Substitutions in a nanobody designed against an Actinomycetes endoribonuclease

The target is an endoribonuclease from Actinomycetes, or possibly one domain of it: MIQRWNPETVAAPIGPYSHLVRVPADHELVVVSGQIGVLPDGELAGPDAESQTRALLGNLERLLEASGAGPEHLVKVFSMLSGTEHLAGFRTAMRETFTRWYPEADWPAQSLIVVAALARPELVVEVEALIAVPRAV

The starting nanobody, numbered sequentially rather than by an antibody scheme, is: QVQLVESGGGMVQPGGSLRLSCAASGFRFYLSSMSWVRRAPGKGPEWVSYIDSIGKEILYADSVKGRFTISRDNAKNTLYLQMNSLKPEDTALYYCARMNFVTLERQYWGQGTQVTVSS

Structure prediction before any mutation:
């Protein structure tokens, strides 16, 4: 079972993440390439971070399903924004989805940074992830 | 329904100028990357120019660099091509194309507008 916890020796998380995630030896790692805010037909979901984050989380959900996994198998989420003006929209979409994915608030680990640019000028958010899937025995 | 309607073609002497327009409807133009493509008599389509949805990335074929300028007006759902210093080899049917954001392949294009450069 994937374990998530927050040691009392560190200040409580200020958002929807866990300080530590332990992957048991009977799981294998699946690495998810950075996801961008495009729809399955390859079109940009919108100009803003909320629309792009909602779309890329839909992509991540589809990749979880393709891996035989679900949100409980997410270990780490690493998020990149192209400017601080995108934080509010990003947080809105993340909270909307994570409330649904984690009804008991046992969230994966997270990092969030702001970068100078992403690969295309229209992209305002990108998210990569690590998944742990039980090994076939 | 996606529609792309080109206009502004015509006959012009070498060294002349024309401005092409492409009126777009039926899709979110302001989220779409766009291209100009031309088809000369007896030839297949030739890519001319590209512009991203916000006008920050702009590309030209080597044959038109310095002579042609692509632009867009997202408020009017209109794409433009300013063609200066026209040459006989620029004679073609010119049409605009909506590009898939990910693949950059042409998804839709209009009927085109004829440009004829003759001495």

Every structure and binding outcome described here is computed, and none is measured.

Round 1 tries Y30M/N100T, in CDR1 and CDR3. Swapped into the starting nanobody, the pair is predicted to impair binding severely. Binder Y30 originally rests against target P47, while binder N100 lies against target G42 and hydrogen bonds to E43 and the backbone of D41. The variant cannot be placed reliably on the target. Losing the ring or the amide could be responsible, and this round does not separate them. The starting sequence remains the working design.

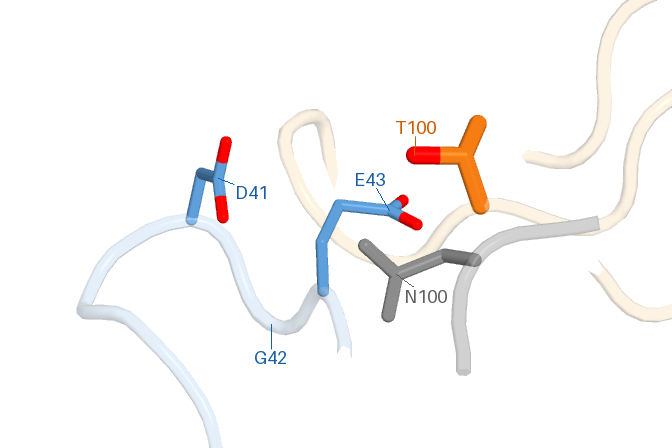
N100T is overlaid on the earlier pose, with the old side chain gray, the new one orange and target D41, G42 and E43 blue. Here and below, any dashes link polar atoms that lie close in one sampled model; the description keeps to bonds found in a majority of the models.

Round 2 tries Y30H/I54P, whose predicted affinity comes out far behind that of the working design. Binder Y30 meets target P47, and I54 in CDR2 sits against target P121 and E122. With no trustworthy pose for the variant, the new contacts are unknown. Histidine offers a smaller, more polar ring, and proline restricts the backbone while removing isoleucine's reach, so either could disturb the fit.

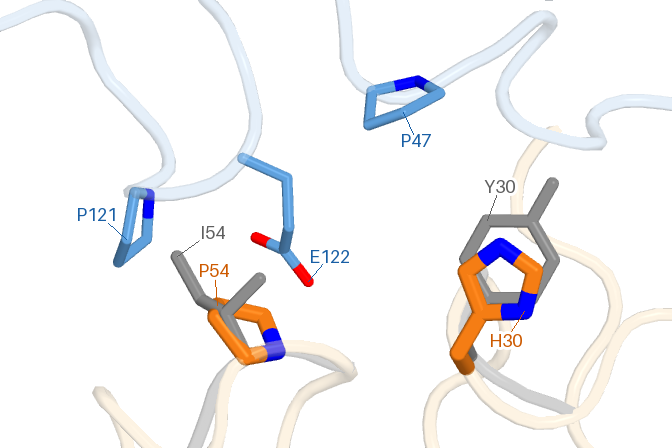
Y30H and I54P are overlaid on the earlier pose beside target P47, P121 and E122.

In round 3, with I54L/Q107D, affinity is expected to fall sharply. Binder I54 normally covers target P121 and E122, and Q107 in CDR3 hydrogen bonds to target E43. The variant's position is uncertain, but aspartate would put a negative charge where a neutral amide faces that glutamate. Leucine's different branching may also matter, so the loss belongs to the pair.

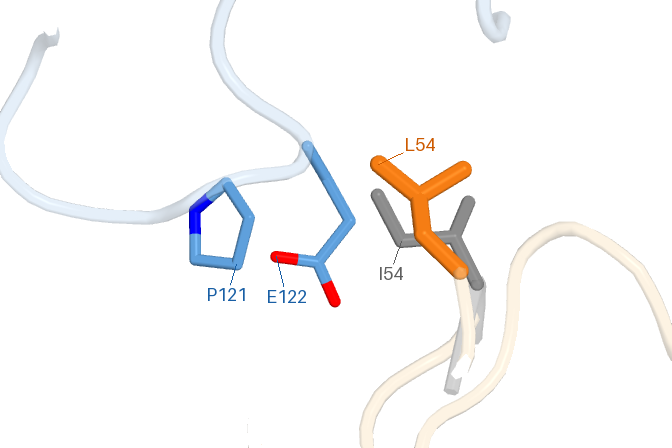
I54L is shown with target P121 and E122.

Round 4 makes the CDR3 substitution M99L, and predicted binding becomes weaker. Binder M99 only grazes target E43, and the leucine variant yields no dependable pose. There is little direct contact to lose, so the contacts do not explain the decline. The working design keeps methionine.

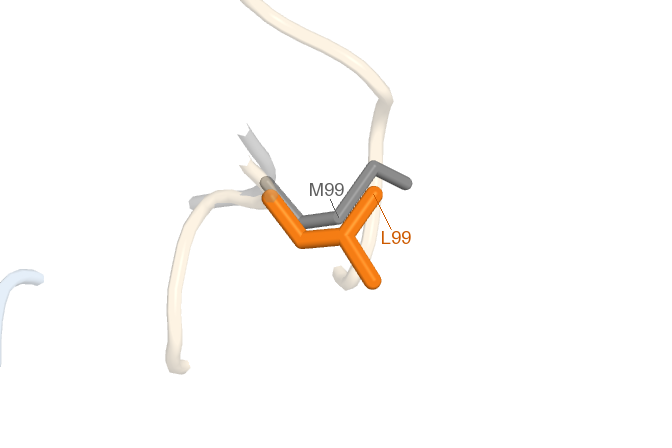
M99L is shown, with no target residue near enough to draw.

Were the binder to take on M99Y, as in round 5, the modelled result would be a large loss of binding. A bulky, rigid ring replaces a flexible chain that scarcely reaches target E43, and the complex is again poorly defined. Since leucine also fares worse in this background, the position may influence how CDR3 sits, though that is only an inference.

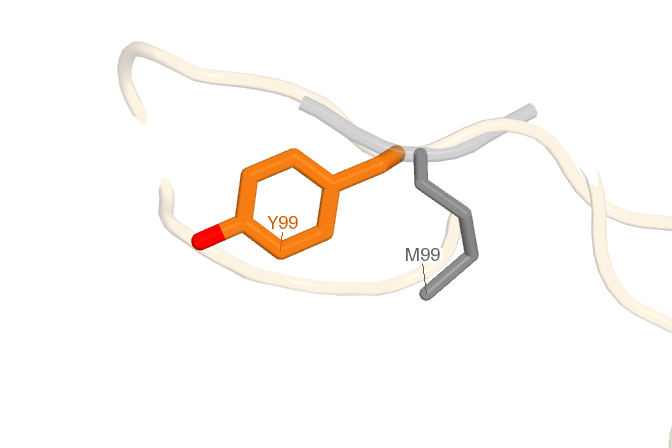
M99Y is overlaid on the earlier pose, with no target residue close enough to include.

Round 6 turns to S33I in CDR1, and its computed effect is to weaken binding greatly. Binder S33 lies at the fringe of target R120 and E122. No reliable placement emerges for the isoleucine variant. A larger side chain that branches next to the backbone may crowd this spot, even though serine makes little contact there. The working design is still the starting sequence.

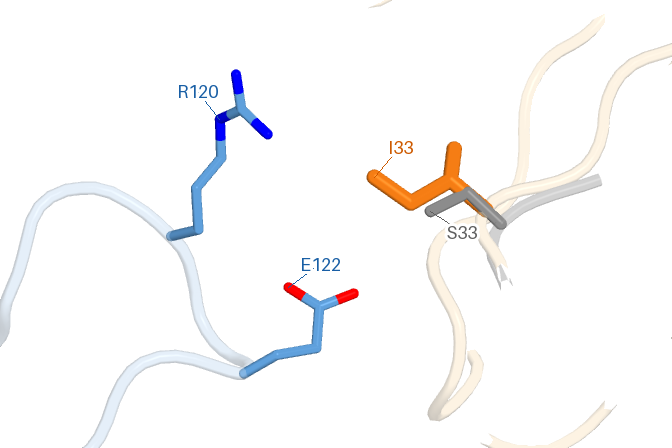
S33I is shown beside target R120 and E122.

Round 7 swaps R98K into CDR3, which boosts predicted binding greatly. Binder R98 forms a salt bridge with target E43, and K98 preserves it with a slimmer charged end. Elsewhere, binder R28 gains a hydrogen bond to the backbone of target L44. Lysine may satisfy the glutamate while letting CDR1 settle better against the same target loop. R98K is carried forward into the working design.

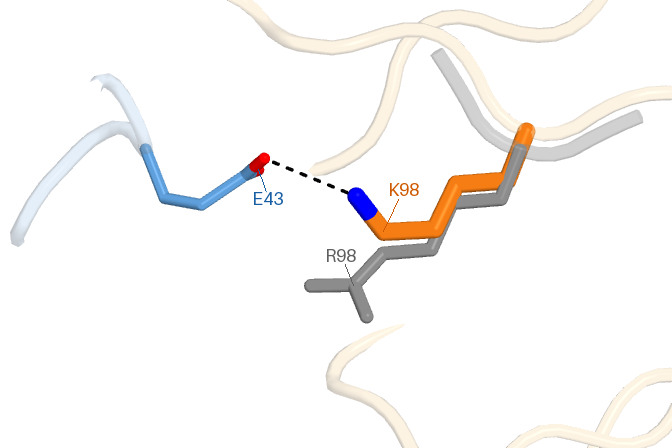
R98K is shown with target E43.

Round 8 tries N100D, and its predicted affinity falls far behind that of the new working design. Binder N100 fits against target G42 and hydrogen bonds to the D41 backbone and to E43, whereas the aspartate variant has no well-defined pose. Aspartate is nearly the same shape, but it lacks the amide's hydrogen bond donor and brings a negative charge to an acidic loop. Chemistry is therefore a likelier cause than size.

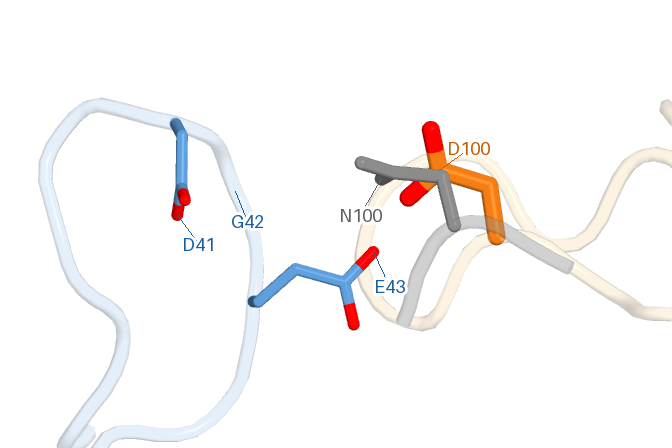
N100D is shown with target D41, G42 and E43.

With N100T alone, in round 9, affinity is expected to drop steeply. Binder T100 merely brushes target E43, giving up asparagine's hydrogen bonding and its contact with target G42. Binder L104 comes to rest against target R120, but this does not compensate. Threonine can donate a hydrogen bond, so its short, branched shape probably leaves the donor out of reach. Asparagine stays.

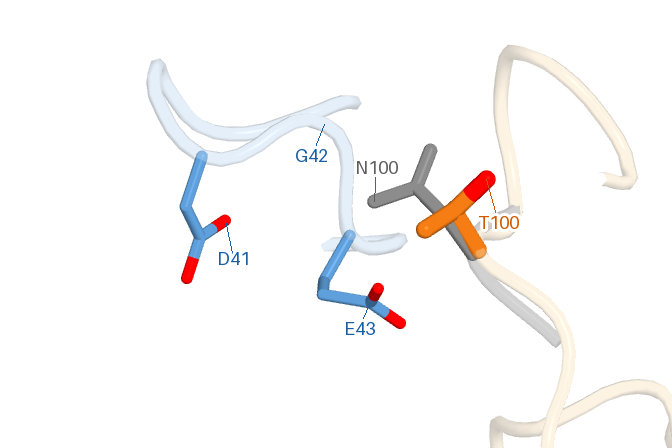
N100T is shown beside target D41, G42 and E43.

In round 10, N100H makes predicted binding about the same. Binder H100 retains the hydrogen bond to the target D41 backbone and the contact with G42. It loses the bond to target E43, while binder S33 gains one to target E122. Read alongside aspartate and threonine, this suggests that position 100 needs a donor that reaches the target backbone without bringing negative charge. With no clear gain, the working design keeps N100.

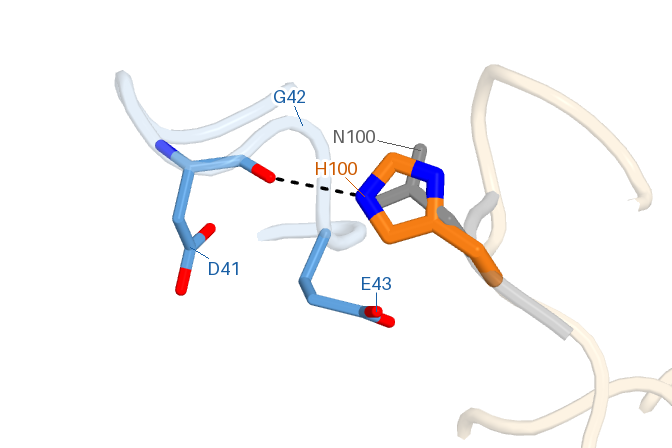
N100H is shown with target D41, G42 and E43.

Were the binder to adopt L31D, the CDR1 substitution of round 11, the predicted result would be a heavy loss of binding. Binder L31 lies over target G46 and P47, and the variant cannot be positioned with confidence. Glycine and proline offer a surface that leucine can cover but no positive charge to pair with aspartate. Burying a carboxylate there would probably be costly.

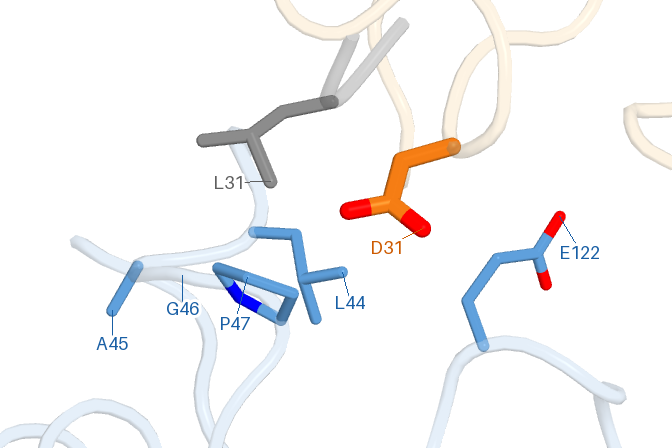
L31D is shown with target L44, A45, G46, P47 and E122.

Round 12 combines S53K/F101W, in CDR2 and CDR3, and the modelled effect is much weaker binding. Binder S53 hydrogen bonds to target E122 through both backbone and side chain. Binder F101 nestles among target V38, E43, L44, R120, E122 and L123, with its backbone bonded to R120. The variant has no credible pose. Tryptophan may be too large for this space between the target loops, or lysine too long despite its complementary charge, but neither is tested alone.

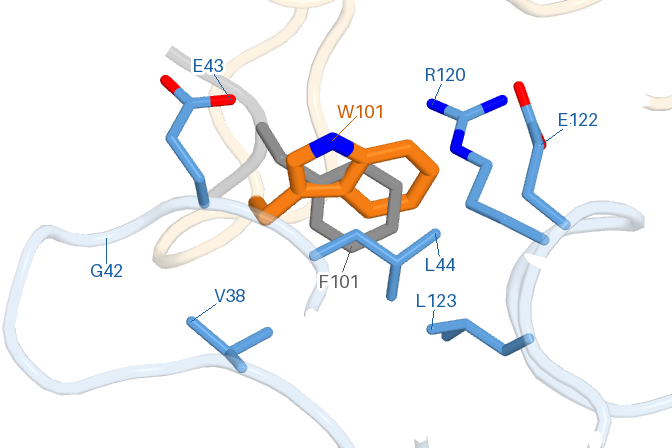
F101W is shown among target V38, G42, E43, L44, R120, E122 and L123.

Round 13 puts S53A/M99L into the working design and improves predicted binding. Binder A53 keeps the backbone hydrogen bond to target E122 and trades serine's hydroxyl bond for close contact with that residue. Binder L99, like methionine, hardly reaches target E43, and binder D52 gains contact with target P121. M99L alone was unfavorable in round 4, which makes it tempting to credit alanine, but that test preceded R98K and does not isolate either substitution here. Both are carried forward.

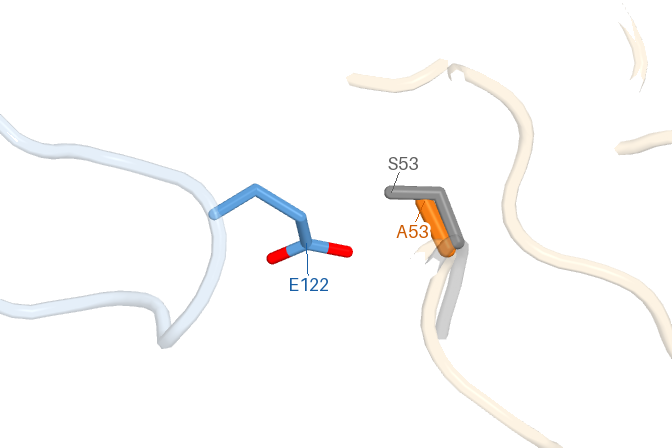
S53A is shown with target E122.

Round 14 tries S33P, whose computed affinity comes out ahead of the working design. Binder S33 skims target R120 and E122, and P33 skims only R120, so direct contacts do not account for the gain. Proline is compact and restricts the backbone, and it may hold CDR1 in a useful shape without the projecting bulk of the isoleucine tried earlier. S33P joins the working design.

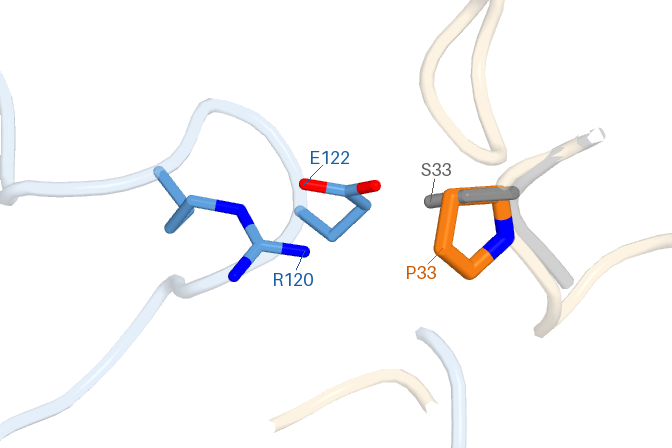
S33P is shown beside target R120 and E122.

With D52M in CDR2, in round 15, affinity is expected to decrease greatly. Binder D52 touches target P121 and E122, despite the like charge on the glutamate. Methionine removes that apparent repulsion, keeps those contacts and reaches target R120 as well, yet binder E57 loses its contact with target P121. The longer chain may shift CDR2, or aspartate may help hold the loop's shape. An awkward-looking charge pair is not enough reason to replace a residue, and D52 stays.

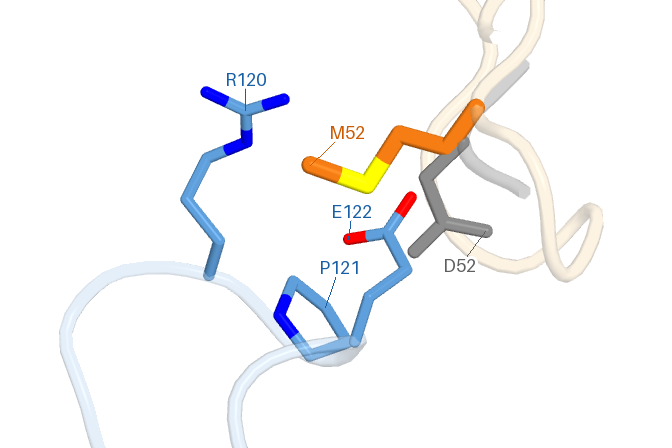
D52M is shown with target R120, P121 and E122.

In round 16, Y30F/N100D makes predicted binding far weaker. The variant's placement is unresolved. Phenylalanine preserves the ring that binder Y30 lays against target P47, while aspartate removes the donor that binder N100 offers to target D41 and E43. Round 8 makes N100D the likelier cause, but the effect of losing the tyrosine hydroxyl remains unknown. Neither substitution is kept.

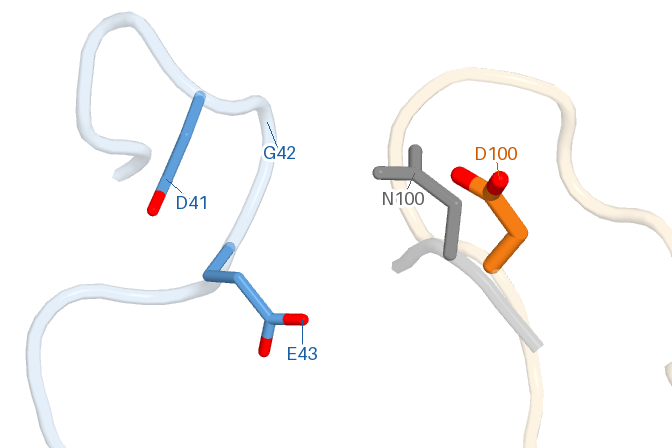
N100D is shown beside target D41, G42 and E43.

Were the binder to take on S32R in CDR1, as in round 17, the computed result would be a large loss of binding. Binder S32 scarcely meets target E43, whereas R32 forms a salt bridge with it, and binder L104 gains contact with target R120. However, binder K98 loses its own bridge to E43, binder N100 loses its bond to the target D41 backbone, and binder I54 parts from target E122. The arginine appears to compete for an already paired glutamate and to unsettle the interface in doing so. Serine stays.

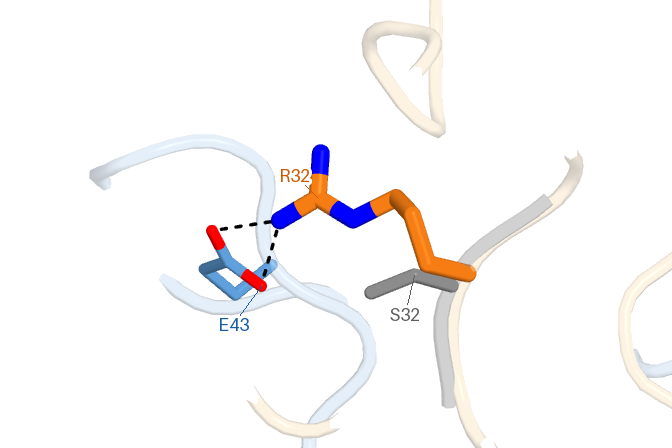
S32R is shown with target E43.

The best design overall is the working design from round 14, which carries S33P/S53A/R98K/M99L. It has a confidently modelled interface and is predicted to bind far better than the start.

Its sequence is: QVQLVESGGGMVQPGGSLRLSCAASGFRFYLSPMSWVRRAPGKGPEWVSYIDAIGKEILYADSVKGRFTISRDNAKNTLYLQMNSLKPEDTALYYCAKLNFVTLERQYWGQGTQVTVSS

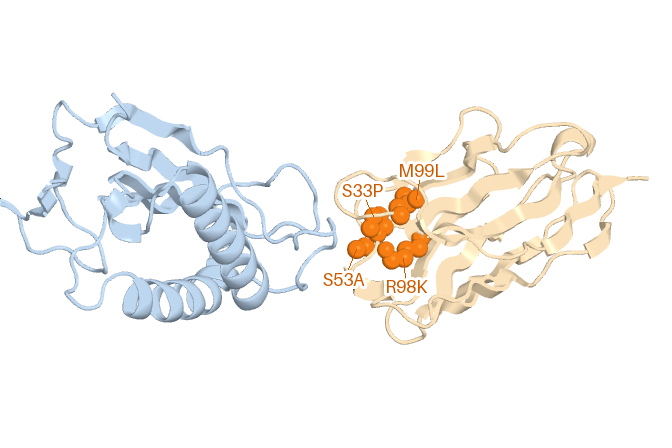
The final complex is shown with the target pale blue, the binder pale orange and the side chains that differ from the start as orange spheres.

The predictions favor a binder that spans the target loops running from V38 to P47 and from R120 to L123. Binder F101 sets its aromatic ring between them, while binder V102 touches target V38 and pairs backbone to backbone with G42. Around target E43, the preferred arrangement is lysine at binder position 98, with the amide of Q107 alongside and asparagine or histidine at 100 reaching the target D41 backbone. Binder Y30 and L31 supply aromatic and aliphatic cover for target P47, and binder R28 bonds to the nearby target backbone, at A45 in the final model.

Against target P121 and E122, the favored binder keeps D52, a small residue at 53 and the nonpolar I54, with K56 and E57 also touching P121. Proline is the best of the residues tried at binder position 33, perhaps for loop shape. The preferences at binder positions 30, 53, 54, 101 and 107 are less certain because they change only in pairs, and leucine at 99 is supported only in the company of A53 and K98.

The predictions disfavor aspartate at binder position 31 or 100, threonine at 100, isoleucine at 33, tyrosine at 99, methionine at 52 and a competing arginine at 32. On the whole they reward compact substitutions that preserve the existing polar contacts, and a new contact is best judged together with what it displaces elsewhere.